Student: What chemical problem does this site pose for a binder?

Tutor: The target, a NUDIX domain-containing protein from Halobacteria, mixes acidic side chains with aromatic rings and exposed glycine backbone. A binder has to accommodate charge, nonpolar surface and hydrogen-bonding groups close together. Every structure and outcome here is computed, so better and worse reflect predictions and not measured binding.

Student: The target sequence is: MSHDVPPDTPREQQTLSLPESKLASLREWAVDGTGLTSAARVRDAAGRIALVKNGWSEGWILPGGGVEPGETPTEAAKREVREETGLDATIGAPLVVLDQSYVAAANGEERFSARYVVYAARSEGDIPDASRLGVHEGEISAAEWFERLPENLHDGDLLRPYLRDEP

The starting minibinder, of 80 residues, is: GFDFDTSLPYYPHVKKKFRKFLDRRRELIAAGDREGIRRAFRAFLRAIGVLHASREIEDFFVDPDRPLTEESLREQLRRQ

Call the best design so far the incumbent, and let each step edit it. What comes of binder edits F4A, Y10K and H13M?

Tutor: Predicted affinity decreases, so the start remains the incumbent. Loop residue F4 rests against target W56. In helix 1, Y10 covers target K22 and L26, while H13 meets target S25 and L26 and hydrogen-bonds to the S25 backbone. The variant cannot be placed reliably. Losing these rings plausibly costs packing, but no edit can be singled out.

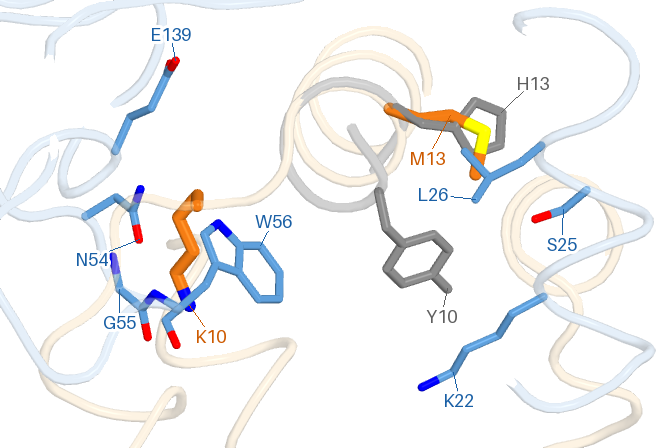
Y10K and H13M are overlaid on the earlier pose near target K22, S25, L26 and W56, with old side chains gray, new ones orange and target residues blue. Dashes in these pictures mark polar contacts in a single prediction; the text goes by what most predictions agree on, which may be fewer bonds.

Student: What about L22A, in helix 1?

Tutor: Predicted affinity is about the same, and the edit is not kept. Leucine lies against target H136, whereas alanine makes no lasting contact, suggesting that this packing contributes little.

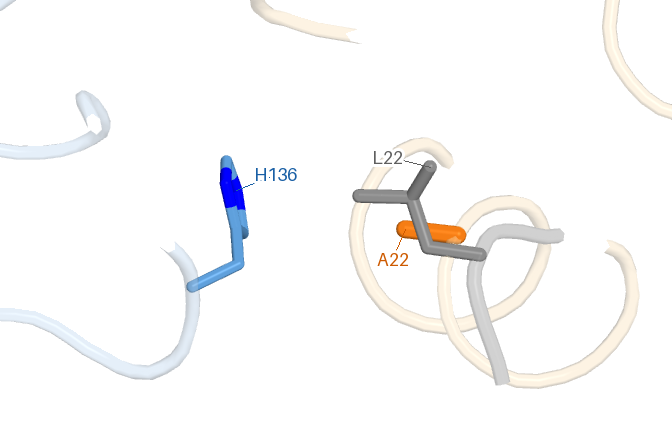
L22A is shown with target H136.

Student: And H13Y?

Tutor: There is no clear change in predicted affinity, so histidine stays. Tyrosine preserves the backbone hydrogen bond to target S25 and the packing against S25 and L26. It also reaches target W29, to no evident benefit.

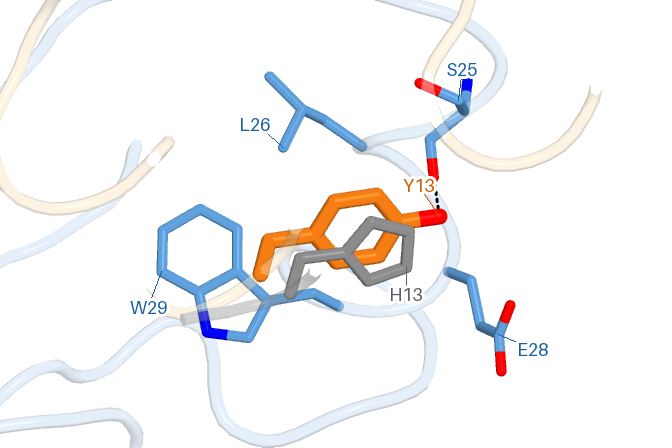
H13Y is shown with target S25, L26, E28 and W29.

Student: How do D5I, R19K and G49N fare together?

Tutor: They decrease predicted affinity and are dropped. In the binder's loops, D5 grazes target L18 and K22, and the G49 backbone hydrogen-bonds to target S21. R19, in helix 1, forms salt bridges with target E83 and E139 and lies against V135 and H136. Lysine keeps the charge but lacks arginine's reach and broad hydrogen-bonding group. That may matter, though the edits are combined and the variant's placement is uncertain.

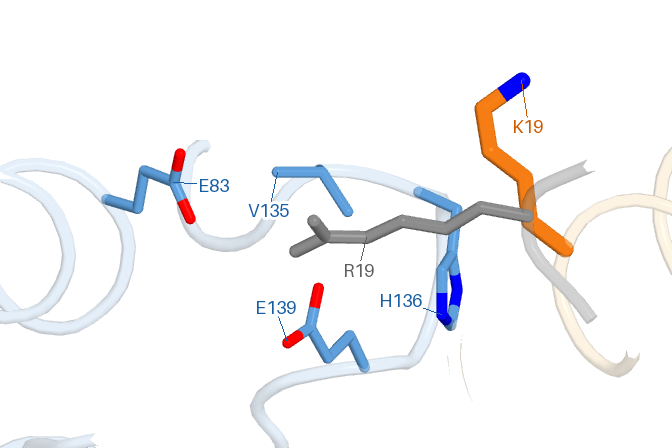
R19K is shown with target E83, V135, H136 and E139.

Student: What happens with L22S and E70L?

Tutor: Predicted affinity increases greatly, making this the incumbent. E70, in helix 4, touches and hydrogen-bonds to target W56, but holds its negative charge near target E139. Leucine instead nestles against target G55 and E139, with a hydrogen bond between its backbone and that of G138. Elsewhere, binder Y10 gains packing with target W56, and binder R19 with target E139. S22 only brushes target H136. Since shortening that side chain earlier makes no difference, relief of repulsion at position 70 is the likelier cause, although it is not isolated.

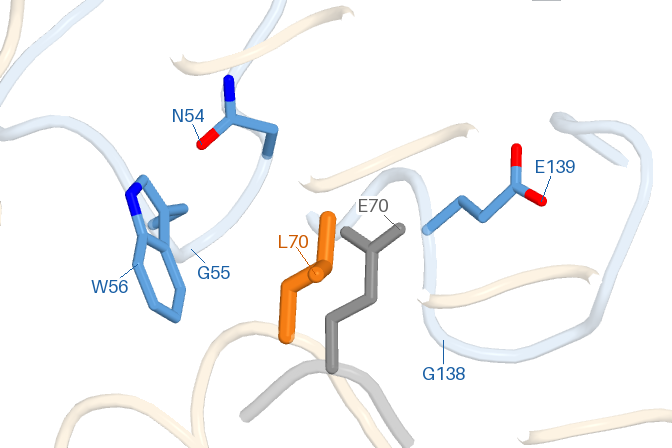
E70L is shown with target G55, W56, G138 and E139.

Student: What do T6Q, L8H and G49Q do?

Tutor: They bring a large decrease in predicted affinity, and the incumbent stands. The backbones of binder T6 and G49 hydrogen-bond to target H154 and S21 respectively, while L8, in helix 1, sits against target Y116 and H154. No dependable arrangement emerges for the variant. Polar histidine may suit leucine's niche poorly, or the loop may need glycine's flexibility, but this step cannot separate the possibilities.

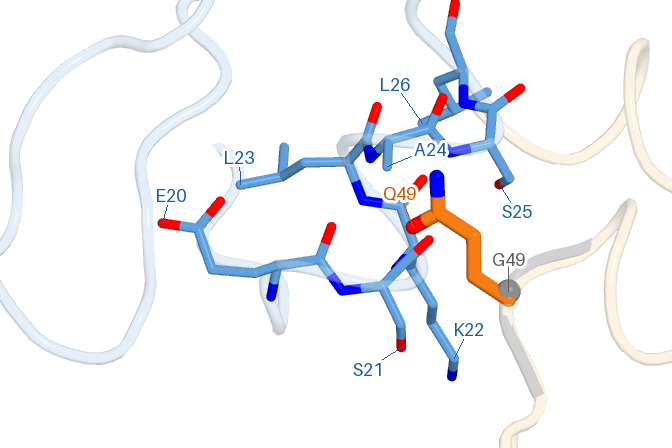
G49Q is overlaid on the earlier pose near target S21, K22 and S25.

Student: How about K15R, S22L and E71A?

Tutor: Predicted affinity increases, and all three are carried forward. In helix 1, R15 keeps lysine's salt bridges to target E80 and E84 and its contact with E139, and adds a bridge to E83, though it approaches positive target R79. L22 regains its packing with target H136. In helix 4, A71 settles against target G55, which glutamate only skims. The binder's D5 backbone gains a hydrogen bond to target W56, while binder R78 loses a salt bridge to target E58. Arginine plausibly spans the acidic cluster better, but the credit belongs to the set.

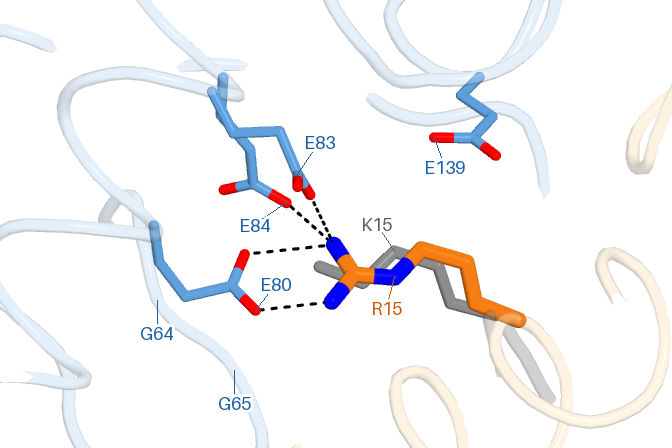
K15R is shown with target E80, E83, E84 and E139.

Student: What follows from V14R and K16I, both in helix 1?

Tutor: Predicted affinity decreases sharply, so neither is kept. V14 lies against target W56, and K16 pairs with target E68. The variant has no trustworthy placement. A long, charged side chain may crowd the tryptophan, and isoleucine cannot form the salt bridge, so either could contribute.

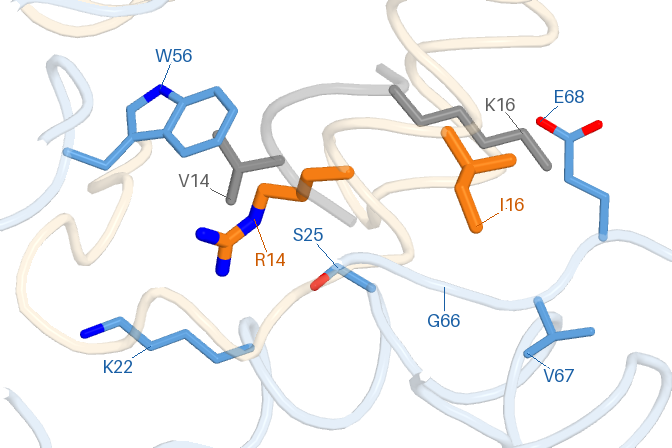
V14R and K16I are shown with target W56, G66, V67 and E68.

Student: And D3W, R19Y and L51Q?

Tutor: The decrease in predicted affinity is large, and the incumbent holds. In its loops, the D3 backbone hydrogen-bonds to target K22, and L51 touches target S21. The variant's contacts are unresolved, but tyrosine cannot replace the salt bridges from R19 to target E83 and E139. Both steps that replace R19 fare worse, which suggests that arginine matters, though other edits accompany it each time.

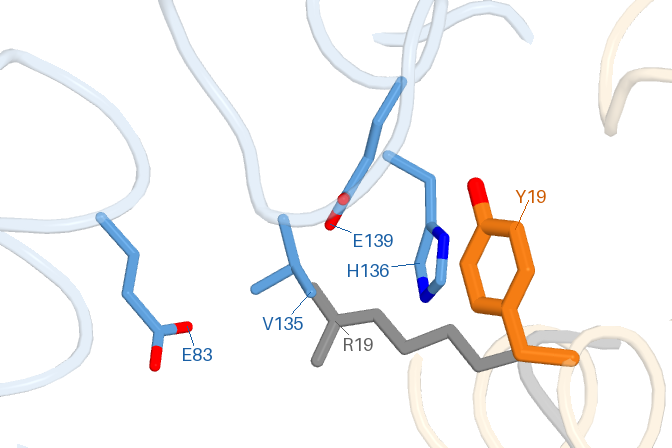
R19Y is shown with target E83, V135, H136 and E139.

Student: What does P12Y do, in helix 1?

Tutor: It increases predicted affinity and joins the incumbent. Proline touches only target G65, whereas tyrosine spreads over T37, G64 and G65 and hydrogen-bonds to the G64 backbone. Glycines leave their backbone accessible, so a flat ring with a polar tip seems well suited here. Nearby, binder S7 gains a hydrogen bond to target Y102, Y10 shifts from target W56 to K22, and H13 gains packing with target S25. Binder D5 loses its bond to target W56, and R15 is no longer close to target R79.

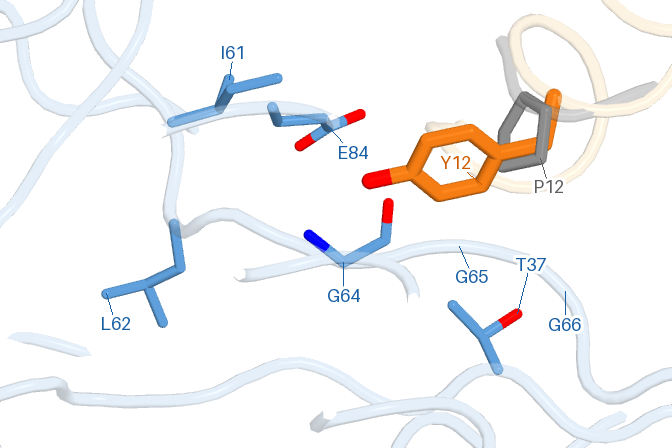
P12Y is shown with target T37, G64 and G65.

Student: What is the effect of R46E, in helix 2?

Tutor: Predicted affinity holds roughly level, and R46 stays. Either side chain merely grazes target S25, so the charge reversal probably lies too far out to matter.

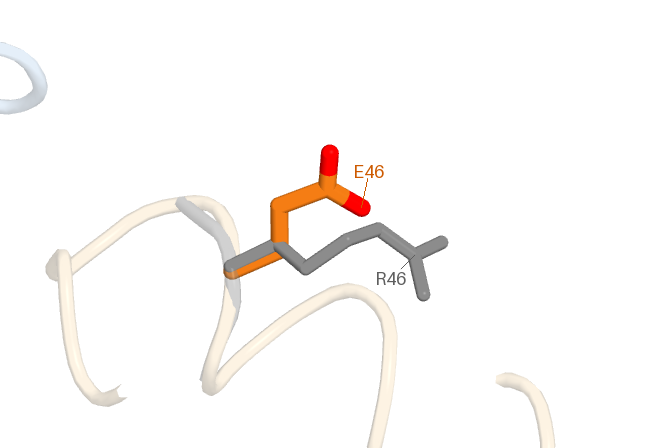
R46E is shown with no target residue close enough to draw.

Student: What about D3Q with K17H?

Tutor: The pair leaves predicted affinity much as it is and is set aside. Q3 loses aspartate's faint contact with target K22. In helix 1, H17 replaces lysine's salt bridge to target E28 with a hydrogen bond. Binder K16 now bridges to that glutamate and binder H13 leans against it, which may compensate. Binder S7 also loses its packing with target L16.

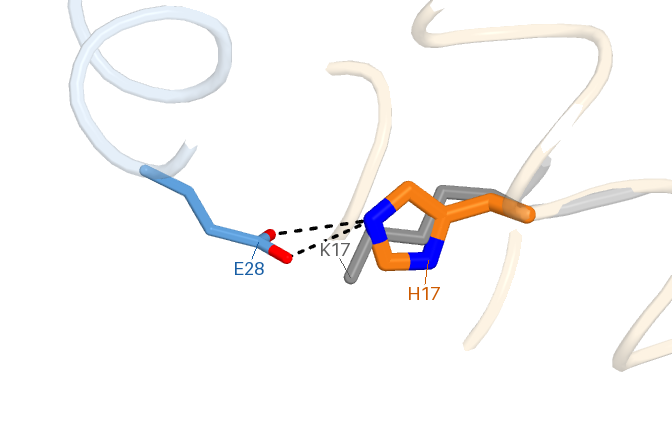
K17H is shown with target E28.

Student: How do binder edits R39E, H52R and E58L turn out?

Tutor: Predicted affinity is essentially unchanged, as is the incumbent. These positions, in helix 2, a loop and helix 3, have no persistent target contact before or after. A salt bridge from binder R15 to target E83 reappears without evident gain.

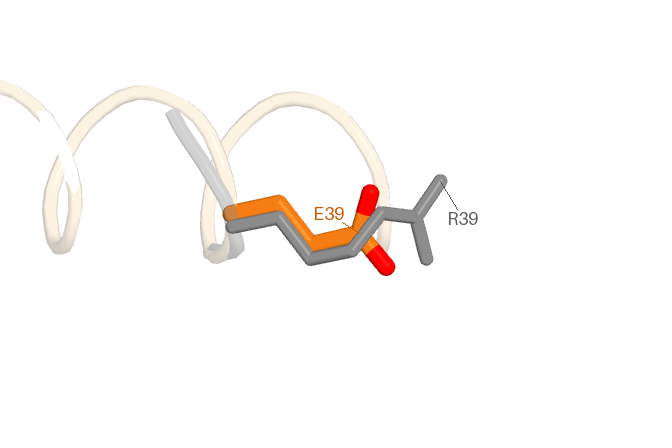
R39E is shown with no target residue near enough to include.

Student: And T6W with Y12Q?

Tutor: Here predicted affinity decreases, so both are discarded. T6 skims target H154, and tryptophan makes only glancing contact with L16, H154 and D155. Q12 keeps the hydrogen bond to the target G64 backbone and the contact with G65, but loses packing against T37 and G64. Binder L8 also loses contact with target I61 and H154, although R15 gains the bridge to target E83. The tyrosine ring may therefore matter beyond its hydrogen bond, but T6W could share the blame.

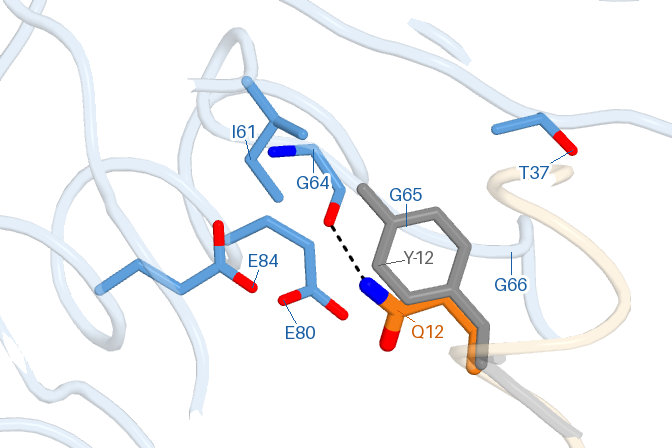
Y12Q is shown with target T37, I61, G64 and G65.

Student: What does T6D do alone?

Tutor: It makes no appreciable difference to predicted affinity, and threonine remains. Aspartate gives up the light touch on target H154, which appears dispensable.

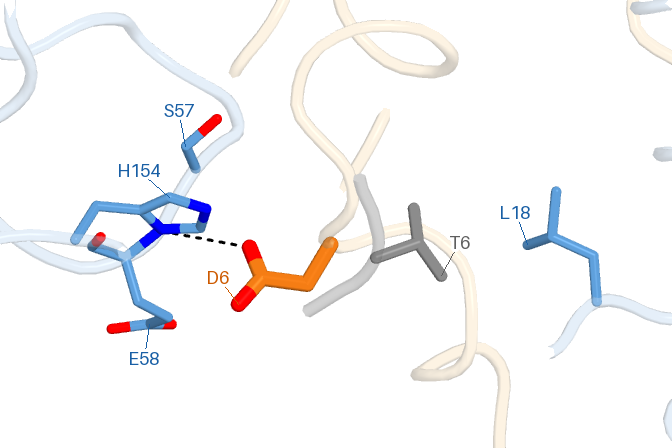
T6D is shown with target L18, S57, E58 and H154.

Student: What about L51P?

Tutor: Predicted affinity stays about level, so leucine is retained. Its packing against target S21 fades to a graze with proline, suggesting a tolerant loop position.

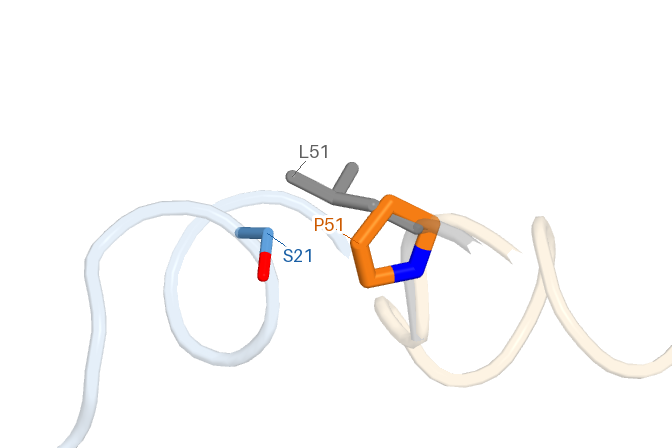
L51P is shown with target S21.

Student: Which design is best overall?

Tutor: The incumbent carrying P12Y, K15R, E70L and E71A, whose predicted affinity is far above that of the start. Its sequence is: GFDFDTSLPYYYHVRKKFRKFLDRRRELIAAGDREGIRRAFRAFLRAIGVLHASREIEDFFVDPDRPLTLASLREQLRRQ

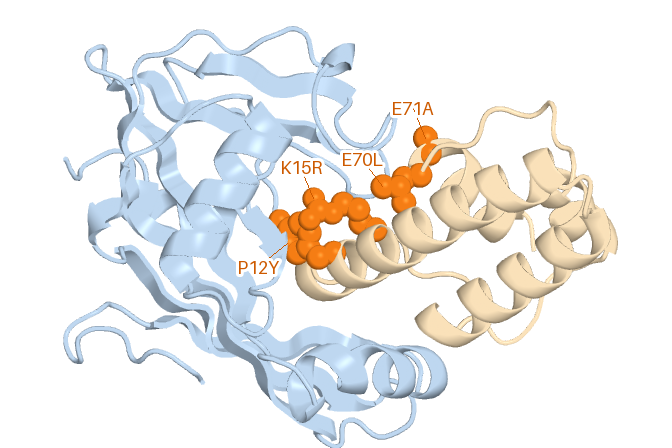
The final complex shows the target in pale blue and the binder in pale orange, with side chains that differ from the start as orange spheres.

Student: So what does this target want from a binder?

Tutor: The predictions favor an interface carried by helix 1 and supported by helix 4. They favor tyrosine at binder position 12, over target T37, G64 and G65, and arginines at 15 and 19, facing target E80, E83, E84 and E139. Beside target G55, they favor nonpolar leucine at 70 and small alanine at 71. Binder F2, F4, Y11, V14, L73 and R74 surround target W56, while binder L8 fits against target I61, Y116 and H154. Of these preferences, only the tyrosine at 12 is isolated by a single edit.

The predictions argue against an acidic side chain near target E139 and, less certainly, against putting charge at binder position 14, removing the rings at 4, 10 and 13 together, or replacing L8, K16, R19 or G49. Edits at marginal or distant binder positions, such as 39, 46, 52 and 58, offer little predicted gain.